# Designing an antibody Fv against a Spiroplasma transposase-like protein

The target is a UPF0236 family transposase-like protein from an unclassified Spiroplasma, possibly just one domain of it.

Target sequence: MFSFKEFLKSEITDILAKYFQKIHDYDEYFFQNRDKNQYKIDSRVNRTVNTPIGIGTFRQRVYWDTINKQYYYPIYEEFGIKKEQELLMIYILIY

Starting Fv, numbered sequentially along each chain: VH: EVKLQESGGGLVQPGGSMKLSCVASGFTFSDHLMSWVRQSPEKGLEWVAEIYTEDDDYATHYAESVKGKFIISRDDSKSRLYLQMNSLRAEDTGIYYCVLFIPDSPDPFYWGQGTSVTVSS VL: DIQLTQSPAFMAASPGEKVTITCSVSSSVNSNYLHWYQQKSETSPKPWIYGASKLASGVPVRFSGSGSGTSYSLTISSMEAEDAATYYCQQHSPGSSTFGGGTKLEIK

Folding the sequences together gives this model.
Amino acid sequence: MFSFKEFLKSEITDILAKYFQKIHDYDEYFFQNRDKNQYKIDSRVNRTVNTPIGIGTFRQRVYWDTINKQYYYPIYEEFGIKKEQELLMIYILIY
Amino acid sequence: EVKLQESGGGLVQPGGSMKLSCVASGFTFSDHLMSWVRQSPEKGLEWVAEIYTEDDDYATHYAESVKGKFIISRDDSKSRLYLQMNSLRAEDTGIYYCVLFIPDSPDPFYWGQGTSVTVSS
Amino acid sequence: DIQLTQSPAFMAASPGEKVTITCSVSSSVNSNYLHWYQQKSETSPKPWIYGASKLASGVPVRFSGSGSGTSYSLTISSMEAEDAATYYCQQHSPGSSTFGGGTKLEIK
Repeated sequence: MFSFKEFLKSEITDILAKYFQKIHDYDEYFFQNRDKNQYKIDSRVNRTVNTPIGIGTFRQRVYWDTINKQYYYPIYEEFGIKKEQELLMIYILIY
Repeated sequence: EVKLQESGGGLVQPGGSMKLSCVASGFTFSDHLMSWVRQSPEKGLEWVAEIYTEDDDYATHYAESVKGKFIISRDDSKSRLYLQMNSLRAEDTGIYYCVLFIPDSPDPFYWGQGTSVTVSS
Repeated sequence: DIQLTQSPAFMAASPGEKVTITCSVSSSVNSNYLHWYQQKSETSPKPWIYGASKLASGVPVRFSGSGSGTSYSLTISSMEAEDAATYYCQQHSPGSSTFGGGTKLEIK
């Protein structure tokens, strides 16, 4: 039996876990399927991201884009993660 | 906090060999590309070599001035970076630094204190 | 093959003077990967300015950086004795990172 508060906490935890699992799945997908001539592996970094429903962390591979001559962050691009003053942010439009 | 500590420098005769070591702590060593940079009065700061991670099969790159003479390697289980220097000449004299770059970080570069290498007869 | 040319190679400044050090790059580079270091005697280079204009932690606000393309500068708005050091610019790229020759700055 859950109070509404306990139910909400449980659902938020599950949503965040599913979201970050998708991030990790995409990190591996890009590593396996990337154009290896364009995207050279550089490193892995750990990052904390602020979401409207909580804080999470993820680990991503970082690439050097040999065509555009810059570092490329597949997770930031695919998941719409914005960097504001050294903080990673995810925004949701709520109606 | 990130710490890098070089060792293994000293005096060596021309044609000799020397192996430098760098002990790393305060970050996940196996996640990061590592580099050696050297400094001399004549040539200033000069990038020497870099080694990638397991994701890129530990690929290596060298400056033209050291290709075929130097071998960069790493031991991820010990968080150590190495530089084997062979066929040393006077122009290899300098201070050798272990360097880390962390992309997308507010403080992305970390340098050790350096270890001095003198090649002299 | 990117070459960095720093100017001047040497200068001295009195306390309170404005100091400007330049770094010319042989071809246009991404300013996000143009960096500056401060080095004092018997120490390793210390990160000073990242991405042409971002001050590293602990760097006094009298320092600033600017530039784009082939021309970059480091400015000290009012020289202090502790600012005497050698300053290096760096263009960072995996496998091809290069450094300028340095500018030695002394206090008068």

All structures and binding effects here are model predictions, and experiments might show otherwise.

## Around the target's tyrosines

Step 1 is light-chain H92F. In the incumbent, the best design so far, this CDR-L3 histidine rests against target Tyr71 and hydrogen bonds to it. Is predicted binding lost?

Result: No, it is preserved, and without a gain the incumbent stays. Phe92 keeps the ring contact, suggesting that the hydrogen bond is dispensable.

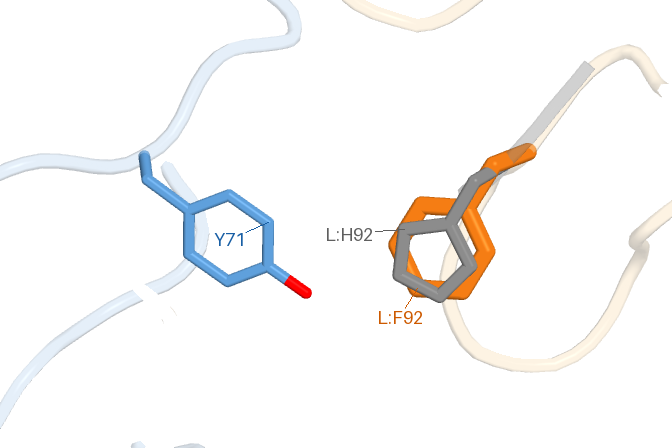
Light-chain H92F beside Tyr71, with the old side chain gray, the new one orange and target residues blue. The close-ups each come from a single predicted structure, whose polar contacts are dashed; only those that persist from model to model count as bonds in the text.

Step 2 is heavy-chain D104Y, in CDR-H3. Asp104 forms salt bridges with target Arg47 and Lys83 and hydrogen bonds involving Arg47, Tyr73 and Tyr76. Does the change help or hinder predicted binding?

Result: It is a large hindrance, and no reliable pose emerges. A bulky, neutral ring probably cannot replace a compact acid among these positive and polar groups.

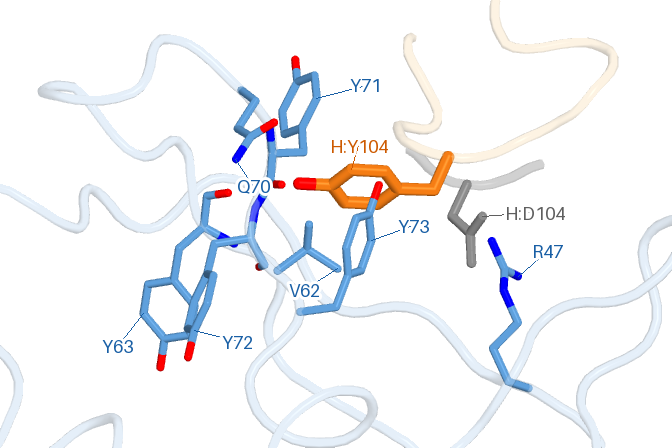
Heavy-chain D104Y overlaid on the incumbent's pose, near target Arg47, Tyr71 and Tyr73.

## The strand from Lys40 to Arg44

Step 3 combines heavy-chain D56N + light-chain P94R. Asp56, in CDR-H2, touches target Ile41, while Pro94 lies against target Trp64 and Tyr71. Is this variant predicted to bind more poorly?

Result: No, it is predicted to bind more strongly and becomes the incumbent. Asn56 hydrogen bonds to the Ile41 backbone. Arg94 keeps the Trp64 contact, hydrogen bonds to Tyr71 and forms a salt bridge with target Asp42, whose backbone now pairs with heavy-chain Leu33. Better polar matching along this strand may explain the gain, though neither change can be credited alone.

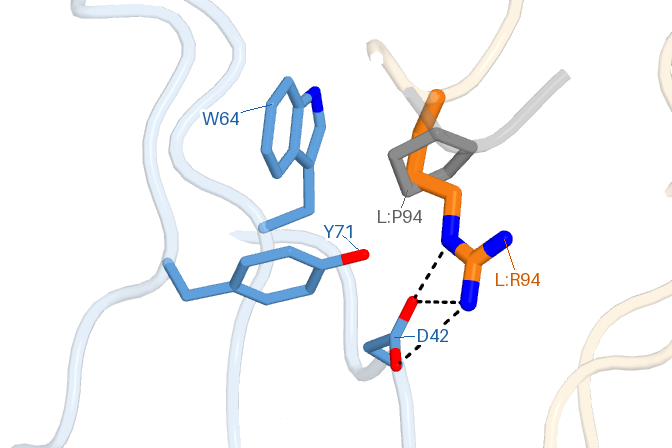
Light-chain P94R with target Asp42, Trp64 and Tyr71.

Step 4 tries heavy-chain D31N + L33R, in CDR-H1. Asp31 pairs with the backbone of target Arg44 and forms a salt bridge with target Arg59; Leu33 lies along Asp42. Does computed binding decline?

Result: No, it holds level, and the incumbent stays. Asn31 keeps the backbone pairing and hydrogen bonds to target Asn46 and Arg59. Arg33 trades its backbone bond for a salt bridge with Asp42 and a hydrogen bond to Tyr71. Gains and losses may cancel.

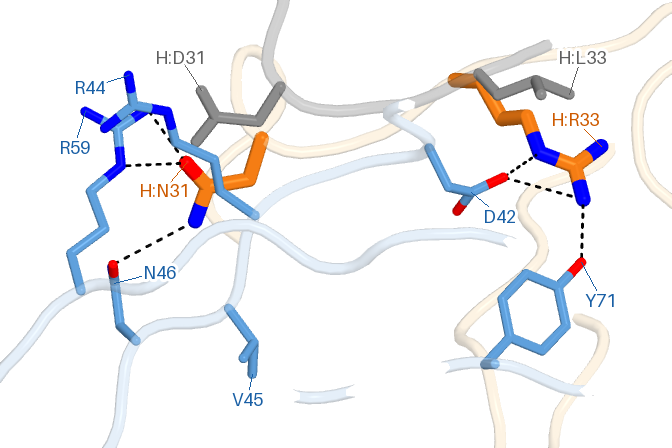
Heavy-chain D31N + L33R with target Asp42, Arg44, Asn46, Arg59 and Tyr71.

Step 5 is heavy-chain N56W, replacing the asparagine bonded to the backbone of target Ile41. What is your forecast for binding: help, hindrance or neither?

Result: A severe predicted hindrance, leaving no dependable model of the complex. The indole is probably too large for this spot beside the strand.

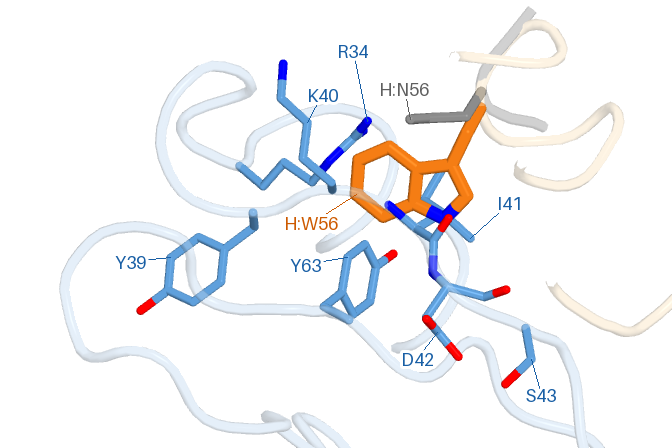
Heavy-chain N56W superimposed on the incumbent's pose, near target Arg34, Lys40 and Ile41.

## Glu86, Trp64 and the CDR-H3 loop

Step 6 is heavy-chain P106K, where the proline only grazes target Glu86. A colleague expects weaker binding; do the predictions agree?

Result: No, computed binding is comparable, and Pro106 stays. The lysine also hardly reaches Glu86, and light-chain Lys54 loses its salt bridge to that residue. A nearby opposite charge does not guarantee an ion pair.

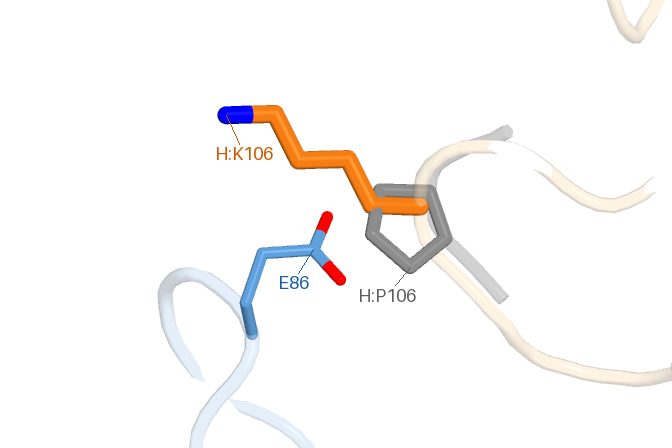
Heavy-chain P106K near target Glu86.

Step 7, light-chain S93G, removes a small side chain that leans on target Trp64. Is modelled binding lost with it?

Result: No, it is preserved, though not improved. Gly93 scarcely meets Trp64, so that contact appears to contribute little.

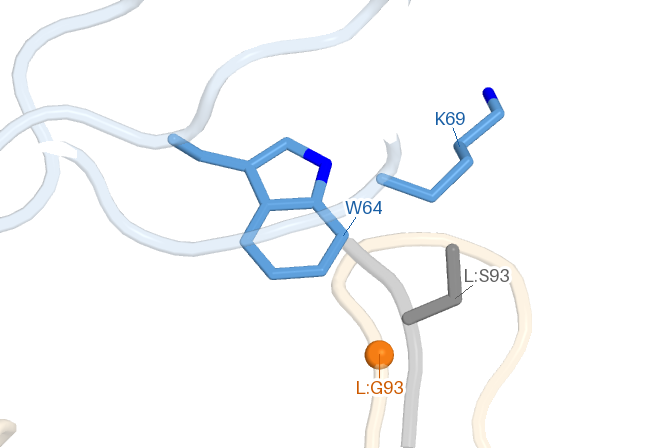
Light-chain S93G with target Trp64 and Lys69.

Step 8 changes the same serine beside Trp64 through light-chain S93A. Should the prediction improve, worsen or stay put?

Result: It stays about level, so Ser93 remains. Alanine keeps the Trp64 contact, while elsewhere heavy-chain Asn56 loses its bond to Ile41. The serine hydroxyl seems unnecessary.

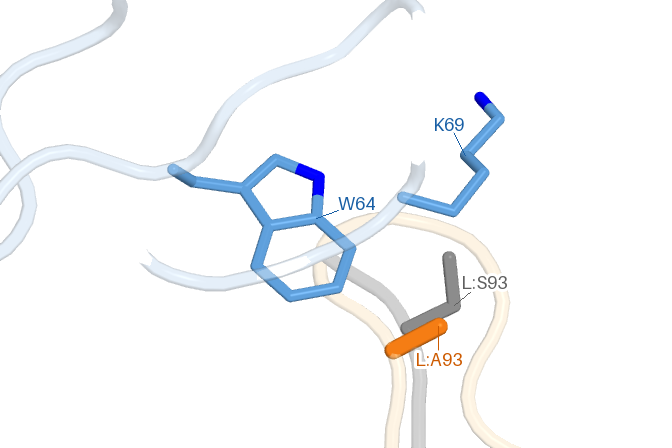
Light-chain S93A with target Trp64 and Lys69.

Step 9 is heavy-chain P103L. The proline nestles against target Val62, Tyr71 and Tyr73, and its backbone hydrogen bonds to target Arg47. Is leucine predicted to bind more poorly?

Result: Yes, far more poorly. Leu103 keeps all but the Tyr73 contact, yet neighboring Asp104 loses its hydrogen bonds to Arg47 and Tyr76. Proline's rigid ring probably shapes the loop and positions the aspartate.

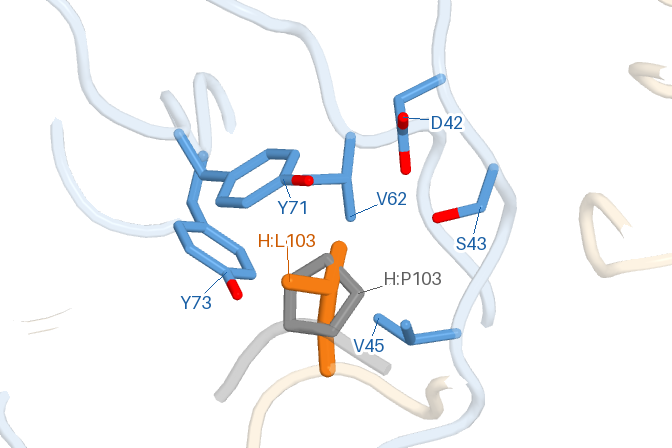
Heavy-chain P103L with target Val62, Tyr71 and Tyr73.

## CDR-H2 and the target's arginines

Step 10 pairs heavy-chain D55N + P103K. Asp55 touches target Phe31 and Ile41 and forms salt bridges with target Arg44 and Arg61; Pro103 sits against Val62 and the tyrosines. Is predicted binding lost?

Result: Yes, it falls sharply, and no credible pose is found. Given step 9, losing the proline is a plausible cause, but the changes are not tested separately.

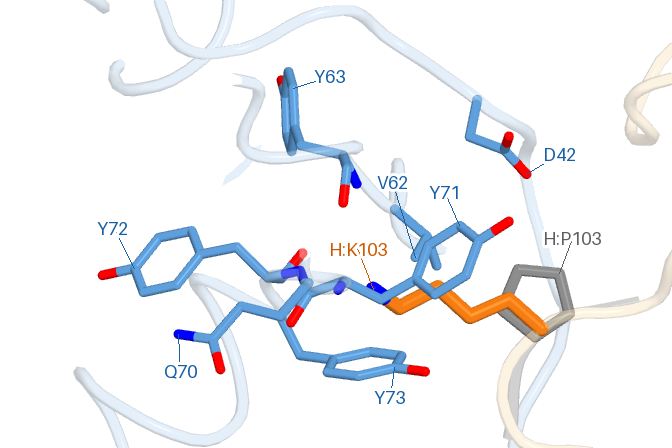
Heavy-chain P103K overlaid on the incumbent's pose, near target Val62, Tyr71 and Tyr73.

Step 11, heavy-chain D55S, removes the acid facing target Arg44 and Arg61. What is your verdict on its predicted effect?

Result: Neither help nor hindrance, so the incumbent stands. Ser55 still touches Phe31 and Ile41 but forms no salt bridge. Aspartate's charge apparently brings little net benefit, which strengthens the suspicion against P103K in step 10.

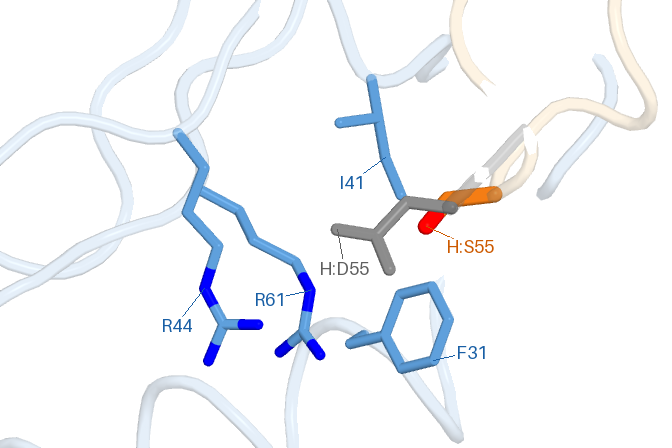
Heavy-chain D55S with target Phe31, Ile41, Arg44 and Arg61.

Step 12, heavy-chain D55E, lengthens that same acid by a methylene. Would a colleague be right to expect weaker binding?

Result: No, predicted binding is stronger, and this variant becomes the incumbent. Glu55 keeps the salt bridges to Arg44 and Arg61 while giving up contact with Phe31 and Ile41. Since serine matches aspartate, the charge may pay off only with glutamate's reach, which could also hold it clear of those nonpolar residues.

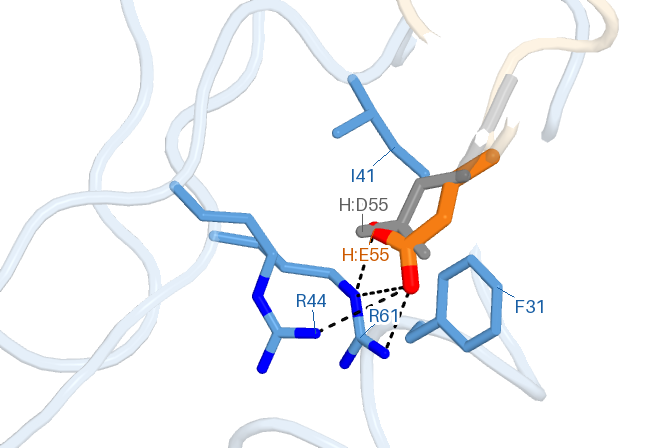
Heavy-chain D55E with target Phe31, Ile41, Arg44 and Arg61.

## Across the heavy-chain loops

Step 13 joins heavy-chain L33P + D104S. Leu33 pairs with the backbone of target Asp42. Asp104 now has a salt bridge with target Lys83 and hydrogen bonds involving Arg47, Tyr73 and Tyr76. Does modelled binding drop?

Result: Yes, it declines. Pro33 touches Asp42 and target Ser43 but has no backbone NH to donate, and Ser104 merely rests against Tyr73. Either loss could be responsible.

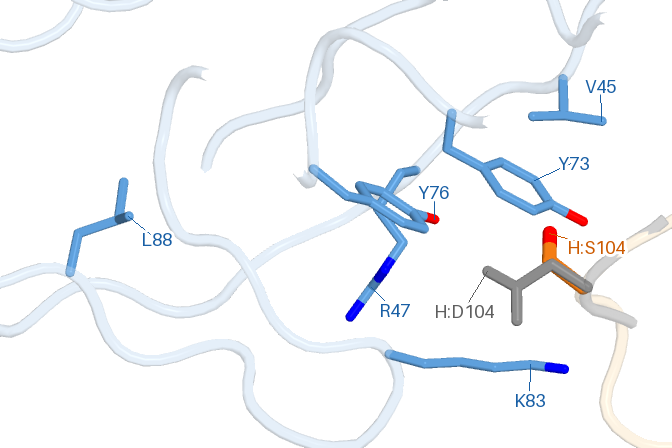
Heavy-chain D104S with target Arg47, Tyr73, Tyr76 and Lys83.

Step 14 is heavy-chain F101L, replacing a ring that lies against target Tyr71. Is that a predicted help, a hindrance or neither?

Result: Neither, really, and Phe101 stays. Leucine also contacts Tyr71, so a nonpolar side chain seems sufficient even without a ring.

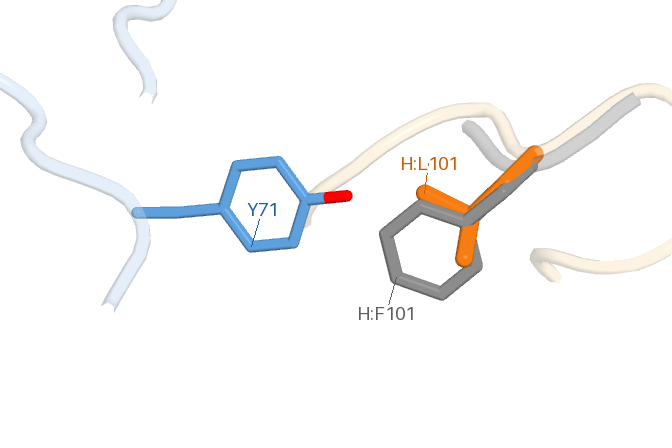
Heavy-chain F101L beside target Tyr71.

Step 15 is heavy-chain H32R, at a histidine resting on target Ser43. Is the variant expected to bind more poorly than the incumbent?

Result: Yes, the prediction worsens. Arg32 gains a hydrogen bond to the backbone of target Arg44 but leaves Ser43. A long positive side chain may be unwelcome near this arginine-rich surface.

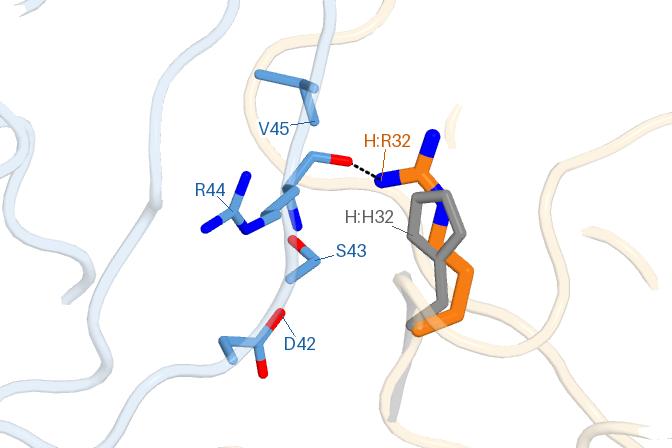
Heavy-chain H32R with target Asp42, Ser43, Arg44 and Val45.

Step 16 combines heavy-chain N56R + light-chain K54R. Asn56 touches target Lys40 and bonds to the Ile41 backbone, while Lys54, in CDR-L2, forms a salt bridge with target Glu86. Is computed binding lost?

Result: Yes, it weakens. Arg56 keeps the backbone bond but leaves Lys40, Arg54 only brushes Glu86, and heavy-chain Leu33 parts from Asp42. The Glu86 salt bridge disappears harmlessly in step 6, so bulk or charge at position 56 is the likelier cause, though it is not isolated.

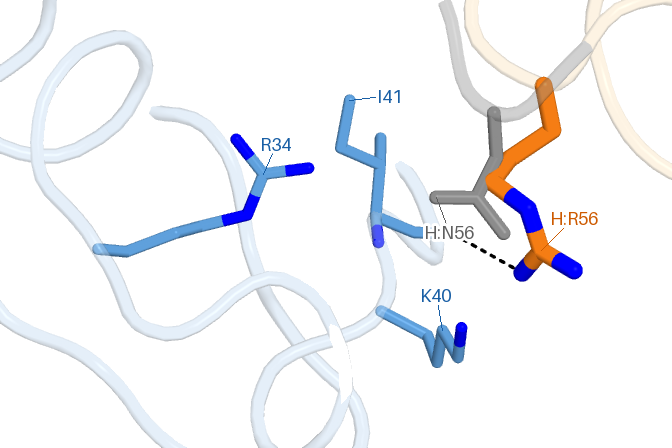
Heavy-chain N56R with target Arg34, Lys40 and Ile41.

Step 17 is heavy-chain F101Y + I102H. Phe101 contacts target Tyr71, and Ile102 just skims target Val45 and Arg47. Do these changes help or hinder predicted binding?

Result: They hinder it. Tyr101 still meets Tyr71 and His102 settles against Val45, but Pro103 loses its Arg47 hydrogen bond and Tyr73 contact. One or both changes probably shift the loop.

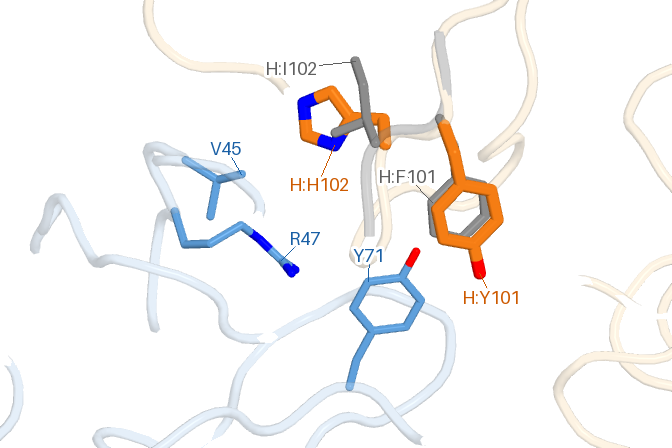
Heavy-chain F101Y + I102H with target Val45, Arg47 and Tyr71.

## The whole interface

The best design is the incumbent from step 12, carrying heavy-chain D55E + D56N and light-chain P94R. It is predicted to bind far better than the starting Fv, with moderate confidence in the modelled interface.

Final sequence: VH: EVKLQESGGGLVQPGGSMKLSCVASGFTFSDHLMSWVRQSPEKGLEWVAEIYTEENDYATHYAESVKGKFIISRDDSKSRLYLQMNSLRAEDTGIYYCVLFIPDSPDPFYWGQGTSVTVSS VL: DIQLTQSPAFMAASPGEKVTITCSVSSSVNSNYLHWYQQKSETSPKPWIYGASKLASGVPVRFSGSGSGTSYSLTISSMEAEDAATYYCQQHSRGSSTFGGGTKLEIK

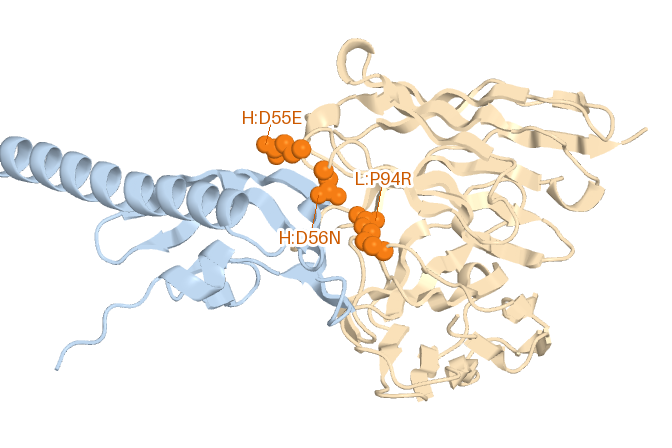
The final complex, with the target pale blue, the binder pale orange and side chains that differ from the start as orange spheres.

The predictions favor keeping CDR-H3 intact at its tip: a rigid heavy-chain Pro103 against target Val62, Tyr71 and Tyr73, followed by a compact, acidic Asp104 near Arg47, Tyr76 and Lys83. Along the target's strand, they favor heavy-chain Glu55 reaching Arg44 and Arg61, with His32 kept beside Ser43. They also favor the combination of a small, polar heavy-chain Asn56 at the Ile41 backbone and a long, positive light-chain Arg94 at Asp42.

There is more freedom at light-chain position 92 (histidine or phenylalanine), light-chain 93 (the small residues tried), heavy-chain 101 (phenylalanine or leucine) and heavy-chain 106 (proline or lysine). The predictions argue against large aromatics at heavy-chain 56 or 104, arginine at heavy-chain 32, and changes that disturb the loop around Pro103.